# Side-chain substitutions in a nanobody against an EexN family lipoprotein

A surface that mixes hydrocarbon with charge poses a double problem: a binder must cover the nonpolar groups without stranding the charged ones away from water. The site considered here, on an EexN family lipoprotein from Candidatus Enterovibrio escacola, is such a surface. Its helices display leucine, isoleucine, methionine and phenylalanine among lysines and aspartates. The binder is a 112-residue nanobody. All structures and effects described here are predicted by computation, and none has been checked by a binding experiment.

Target sequence, possibly one domain of the protein: MFQYLRLLLLAIVLVGCGEATYDVDYYASHDTERLEKLDWCKKSMDRKLLTNCLNALDADTDIKIKKMFGDGFPRT

Starting nanobody: EVQLVESGGGLVQAGGSLRLSCVASGILDENDLLAWYRQPPGNERDWVATIAVLVILYADSVKGRFTVSRDNAKNTLYLQMNSLEPEDTATYYCWDGDNKIWGQGTLVTVSS

Backbone model:
């Protein structure tokens, strides 16, 4: 029993360490992956706080602001 | 098609307050960038405020007086306007930047 619990804990740690993390610049240059990630992220509150979800949202927000205002914040 | 309808405009004394609403006829994506613009009589349409998930921005002329917010459950964008001045007189429009859709506008007149 105790030995199986140690194996289960090791499996949980390995699964958690296997996920890739992408930064804001990655999602800014990968439109399809960014939009698919954002759709996945919005399906639960727990997902919205994940690093990849925050970075994808950050990239998407920057793109939309640039599209609205060009070089950033709006003039007058 | 999604349509945006503004309401809450009217005549108000300087120093007063108004709350504008913009109701969508369909479901707005929570990630959509939404904005308020205004067009003073005889002038171009000017940006007022933007709300997106991670950012809220205001034109310098309205900072500290206007507050933009949204209620995704009601598909509604709001603009709370406090300390109104005669130069705030304009037709106010809401805009969905993702769908590129304008509302029809609601007139705000601020008298001195």
């Amino acid at each position: 029993m105790f030995q199986y619990l140690r194996l289960l804990l090791l499996a949980i740690v390995l699964v958690g360490c296997g996920e890739a993390t992408y930064d804001v610049d990655y999602y800014a240059s990968h439109d399809t992956e960014r939009l698919e990630k954002l759709d996945w992220c919005k399906k639960s509150m727990d997902r919205k706080l994940l690093t990849n979800c925050l970075n994808a949202l950050d990239a998407d927000t920057d793109i939309k602001i640039k599209k609205m205002f060009g070089d950033g914040f709006p003039r007058t | 098609e999604v349509q945006l309808v503004e309401s809450g405009g009217g005549l108000v004394q300087a120093g007063g307050s108004l709350r504008l609403s913009c109701v969508a006829s369909g479901i707005l994506d929570e990630n959509d960038l939404l904005a308020w613009y205004r067009q003073p009589p005889g002038n171009e349409r000017d940006w007022v405020a933007t709300i997106a998930v991670l950012v809220i921005l205001y034109a310098d002329s309205v900072k500290g007086r206007f507050t933009v917010s949204r209620d995704n459950a009601k598909n509604t964008l709001y603009l709370q306007m406090n300390s109104l001045e005669p130069e705030d007189t304009a037709t106010y429009y809401c805009w969905d930047g993702d769908n590129k859709i304008w509302g029809q506008g609601t007139l705000v007149t601020v008298s001195s």

Residues are numbered sequentially along each chain, without an antibody numbering scheme. In the starting model, CDR1 residues D29 and E30 form salt bridges with target K42 and K48. Target K64 takes a backbone hydrogen bond from its pairing with binder N31 and a salt bridge from binder D98. Binder L33, Y37, W47 and W95 gather around target M68, while CDR2 lies against target L57, D58, T61, I65 and F73.

Each variant is made from the best design so far and compared with it. Substitutions are carried forward only when the variant ranks better.

## L to A at position 54 and G to H at position 97

Changing L to A at position 54 in CDR2 together with G to H at position 97 in CDR3 gives a variant that ranks worse. Binder L54 rests against target L57 and D58, whereas alanine only grazes target D58 and T61. Histidine reaches target K64, K67 and M68, where glycine makes no lasting contact. This variant alone cannot separate the two effects.

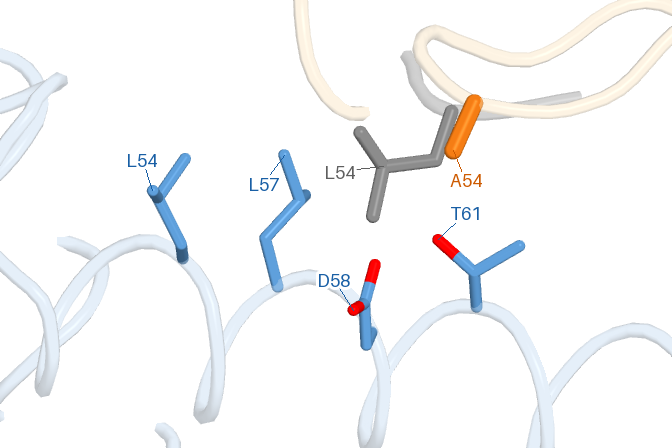
L to A at binder position 54 near target L54, L57, D58 and T61, with the old side chain gray, the new one orange and target residues blue. These views use one predicted model apiece and draw its polar contacts as dashes; the text goes by what most predictions agree on, which may be fewer bonds.

## L to A at position 54

On its own, L to A at position 54 also comes out behind in the prediction. The alanine sits against target T61, and the leucine's contacts with target L57 and D58 disappear, although this need not be the cause. Since alanine alone is enough to lower the ranking, the preceding result cannot be blamed on histidine.

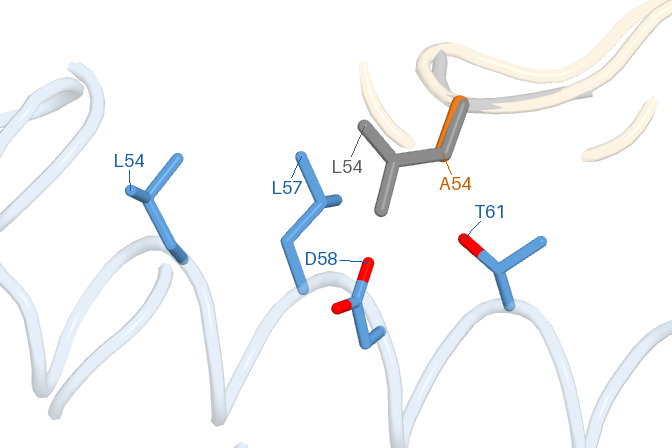
L to A at binder position 54, with target L54, L57, D58 and T61.

## N to H at position 31

The substitution of N to H at position 31, in CDR1, is predicted to weaken binding. Histidine keeps the backbone hydrogen bond to target K64 and adds contacts with target L38, K42 and L57. More contact is evidently not enough, and the ring may suit this space less well than a compact amide.

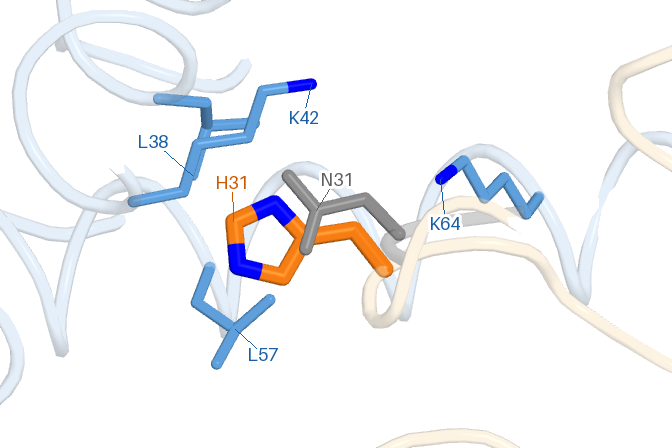
N to H at binder position 31, with target L38, K42, L57 and K64.

## W to F at position 95

With W to F at position 95, at the base of CDR3, the ranking is essentially unchanged and tryptophan stays. Tryptophan lies against target M68, which phenylalanine only brushes. A smaller aromatic ring appears to serve about as well despite the looser contact.

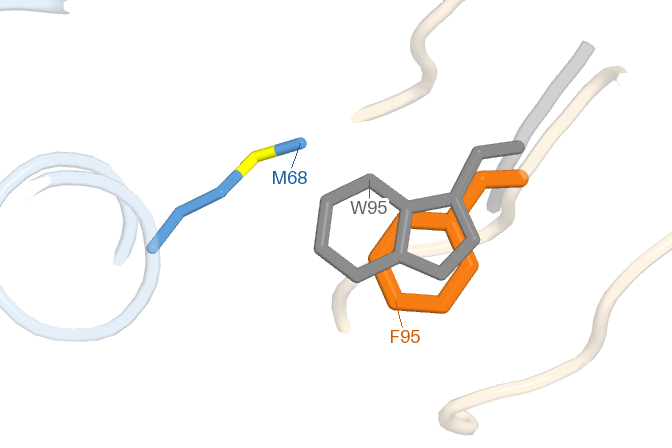
W to F at binder position 95, with target M68.

## N to P at position 31

The variant with N to P at position 31 ranks far worse. The model no longer places the nanobody on the target with confidence. Proline restricts the backbone and lacks an amide hydrogen, so it plausibly disturbs the loop geometry behind the hydrogen bond to target K64.

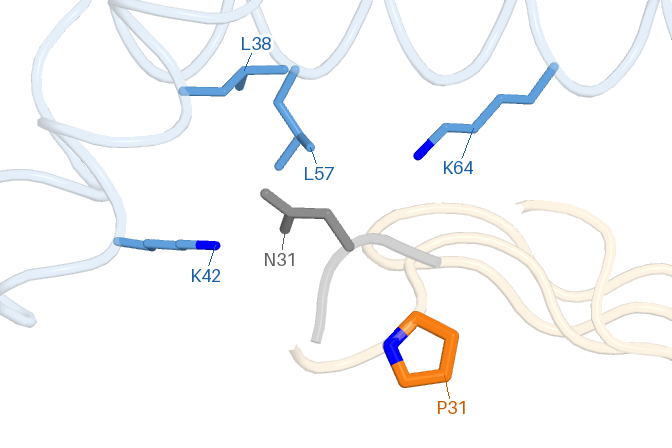
N to P at binder position 31, laid onto the earlier design's pose, with target L38, K42, L57 and K64.

## E to W at position 30

Changing E to W at position 30 in CDR1 leaves the prediction about level, and glutamate is retained. The salt bridge to target K48 gives way to broad packing against target L38, C41, K42, K48 and L57. Binder N31 gains a hydrogen bond to target D60, but binder D98 comes close to that same negative charge. These gains and costs may roughly cancel.

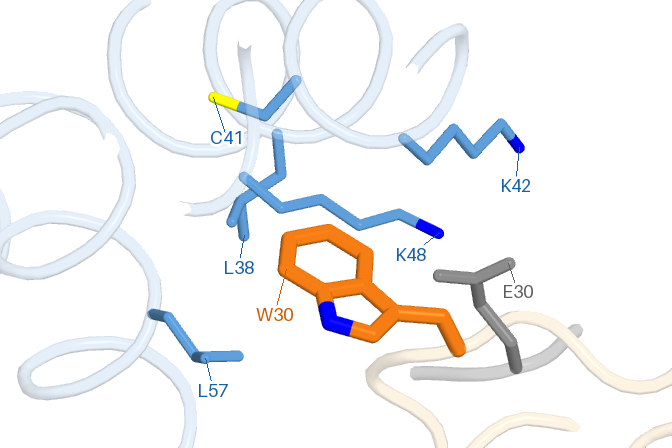
E to W at binder position 30, with target L38, C41, K42, K48 and L57.

## L to F at position 33 and L to H at position 54

Combining L to F at position 33 in CDR1 with L to H at position 54 puts the variant far behind in the prediction. Binder L33 normally covers target K64, I65 and M68, and binder L54 meets target L57 and D58. With both replaced by rings, no reliable arrangement of the complex emerges. Either substitution, or their combination, could be responsible.

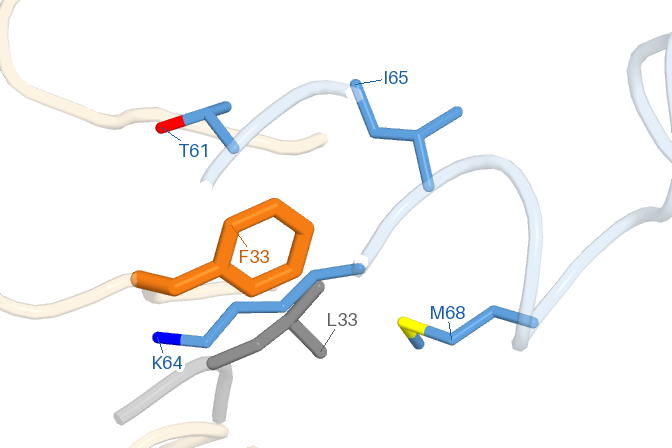
L to F at binder position 33, with target T61, K64, I65 and M68.

## L to G at position 54

The variant with L to G at position 54 ranks about the same, so leucine remains. Glycine makes no persistent contact, but neighboring binder V53 gains a backbone hydrogen bond to target T61. Glycine's flexibility may allow a compensating adjustment that alanine does not, which suggests that loop shape matters here alongside packing.

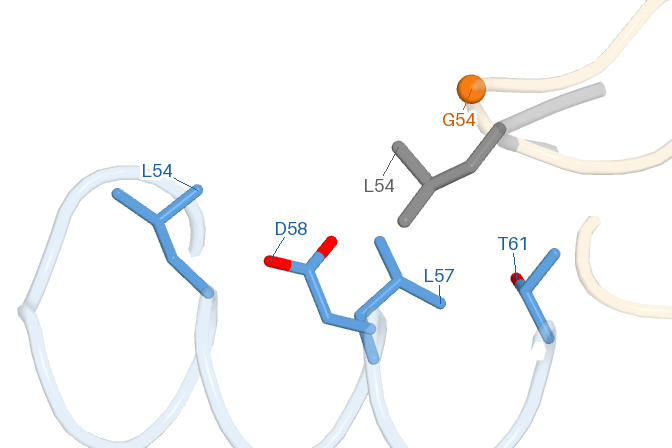
L to G at binder position 54, with target L54, L57, D58 and T61.

## L to D at position 57

Replacing L to D at position 57, in CDR2, is predicted to weaken binding greatly. Binder L57 lies against target F73, and with aspartate the placement of the nanobody becomes uncertain. A likely reason is that a carboxylate gives up favorable interactions with water and gets little back from a phenyl ring.

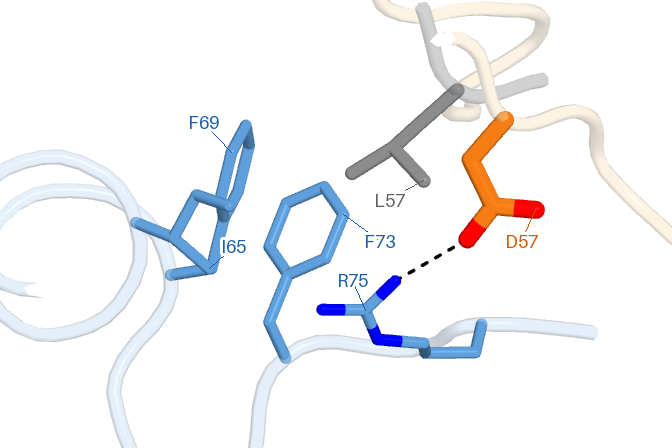
L to D at binder position 57, with target I65, F69, F73 and R75.

## G to L at position 97

With G to L at position 97, the variant comes out ahead in the prediction and becomes the best design so far. Leucine supplies packing against target K64, K67 and M68 that glycine cannot. Lysine has a long hydrocarbon stem, so two lysines and a methionine can plausibly cradle a nonpolar side chain. The gain comes even though binder W47 loses target P74 and binder D29 approaches the like charge of target D39.

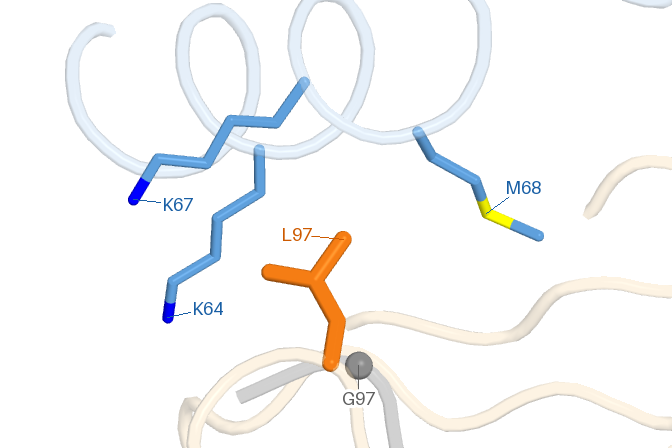
G to L at binder position 97, with target K64, K67 and M68.

## N to R at position 31

Made on the design carrying L97, N to R at position 31 ranks far worse. Arginine preserves the backbone bond to target K64, touches target L38 and forms a salt bridge with target D39, while binder D29 is no longer close to that aspartate. However, the new positive charge also lies near target K42. Repulsion may contribute, and the histidine result suggests that bulk is a problem too.

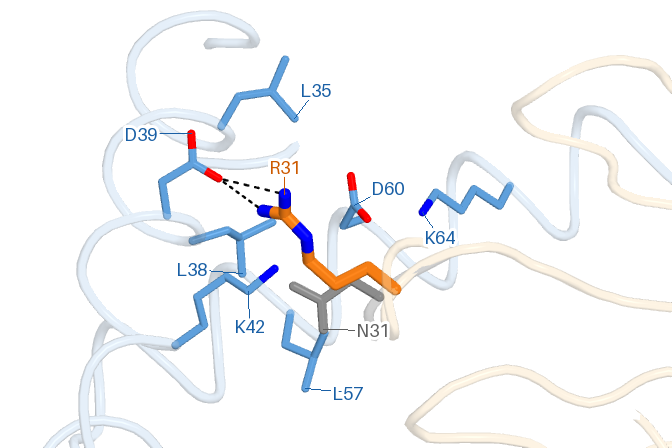
N to R at binder position 31, with target L35, L38, D39, K42, L57, D60 and K64.

## L to I at position 57 and L to Y at position 97

The pairing of L to I at position 57 with L to Y at position 97 falls behind in the prediction. Binder L57 now only skims target I65, F69 and T76, and isoleucine keeps just the light touch on I65. Tyrosine retains target K64 and M68 but loses K67. Binder W47 and T50 also lose contact with target M68. Looser packing around the methionine may explain the result, though neither substitution is isolated.

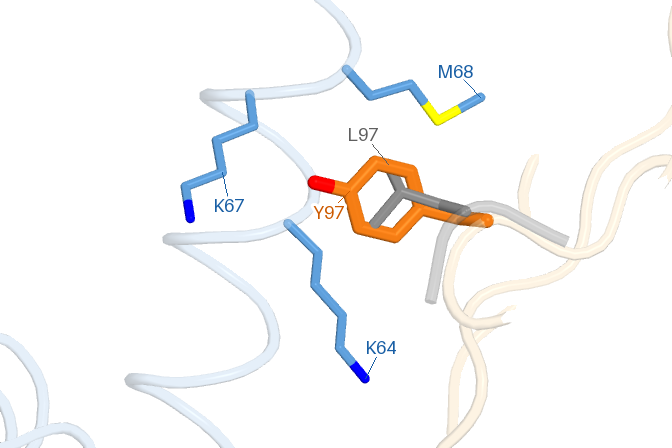
L to Y at binder position 97, with target K64, K67 and M68.

## W to T at position 95

Changing W to T at position 95 is predicted to weaken binding. Threonine does not hold the contact with target M68, and binder L33 and T50 lose it as well. Binder N31 gains contact with target L57 and binder D29 moves clear of target D39, apparently without making up the loss. Since phenylalanine is tolerated in the starting design, an aromatic ring here may help organize the residues around the methionine.

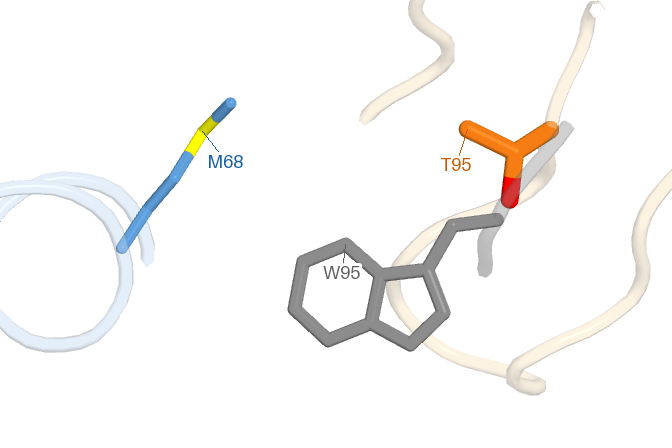
W to T at binder position 95, with target M68.

## L to F at position 33 and N to L at position 99

Together, L to F at position 33 and N to L at position 99 in CDR3 rank better, and both join L97 in the best design so far. Phenylalanine keeps target K64 and I65 and exchanges M68 for T61. Binder W47 loses target M68, and binder V55 loses target I65. Neither residue at position 99 steadily touches the target.

The ring may fit the helix face well, or L99 may act indirectly through its loop; the contacts do not settle which. The earlier result with F33 and H54 therefore does not mean that phenylalanine is always unsuitable here.

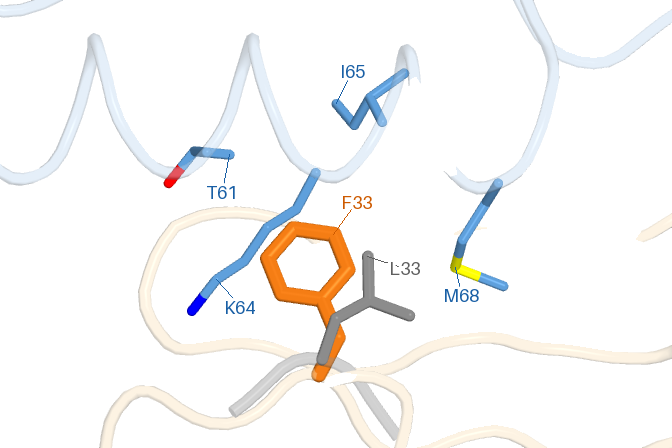
L to F at binder position 33, with target T61, K64, I65 and M68.

## T to F at position 50

The variant with T to F at position 50, in CDR2, ranks far worse. Threonine rests against target M68, and phenylalanine extends that contact to target F69. Binder V55 regains target I65, while binder L57 loses target R75. These changes do not explain so large a drop, although the ring may crowd a space already filled.

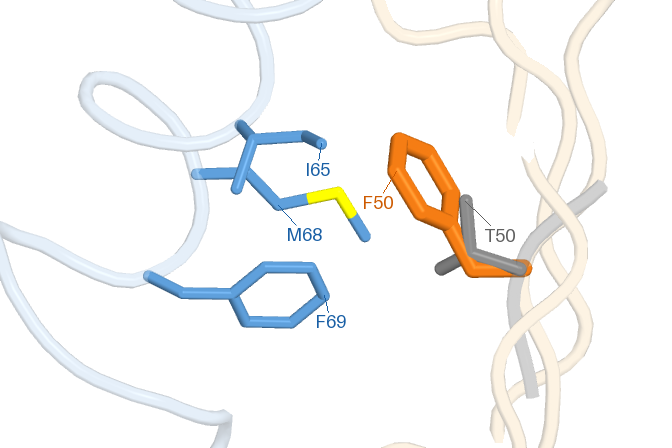
T to F at binder position 50, with target I65, M68 and F69.

## V to I at position 53

Changing V to I at position 53 in CDR2 makes no appreciable difference to the ranking, and valine is kept. Both branched side chains lie against target L57. The extra carbon finds no new partner and seems to add little.

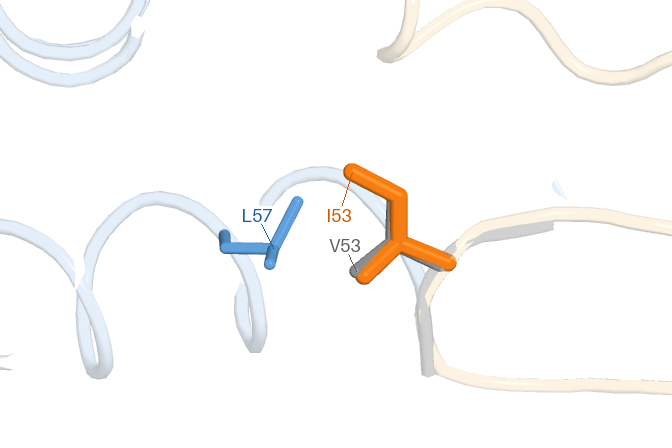
V to I at binder position 53, with target L57.

## D to S at position 29 and N to W at position 31

Introducing D to S at position 29 with N to W at position 31 is predicted to weaken binding sharply. Serine gives up the salt bridge to target K42. Tryptophan meets target C41, K42, K48 and L57 but loses the backbone bond to target K64. The bridge from binder E30 to target K48 also disappears, as do the contacts of binder T50 with target M68 and binder L54 with target T61. CDR1 thus trades three polar links for packing, probably a poor exchange, though the cost cannot be divided between the substitutions.

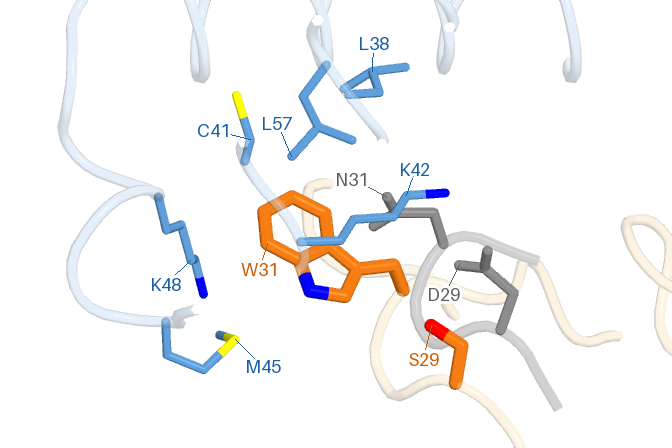
N to W at binder position 31 and D to S at position 29, with target L38, C41, K42, M45, K48 and L57.

## The resulting design

The best design overall carries L to F at position 33, G to L at position 97 and N to L at position 99. It ranks far better than the starting nanobody, and its interface is predicted with confidence.

Final sequence: EVQLVESGGGLVQAGGSLRLSCVASGILDENDFLAWYRQPPGNERDWVATIAVLVILYADSVKGRFTVSRDNAKNTLYLQMNSLEPEDTATYYCWDLDLKIWGQGTLVTVSS

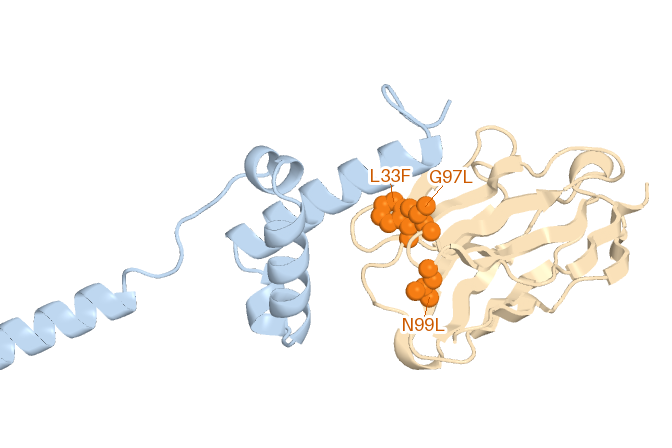
The final complex, with the target pale blue, the binder pale orange and side chains that differ from the start as orange spheres.

## What this target wants from a binder

The predictions favor nonpolar coverage of the helix bearing target T61, K64, I65 and M68. Leucine at binder position 97 is the one individually demonstrated gain, while F33 is supported only together with L99. Binder Y37 and T50 complete the packing on target M68, with an aromatic residue preferred over threonine at position 95. Binder W47 and L57 cover target F73, and binder V53, L54 and V55 meet target L57, D58 and T61. Isoleucine is tolerated at position 53 and glycine at position 54.

For the target lysines, the favored design keeps acidic partners: binder D29 for K42, E30 for K48 and D98 for K64, although tryptophan can stand in at position 30. Asparagine, with its backbone bond to target K64, is preferred at position 31 over every replacement tried.

The predictions disfavor proline or bulky residues at binder position 31, phenylalanine at 50, alanine at 54 and aspartate at 57. Added bulk is favored at position 97, where there is no side chain to begin with, but additional contacts elsewhere are no guarantee of stronger predicted binding.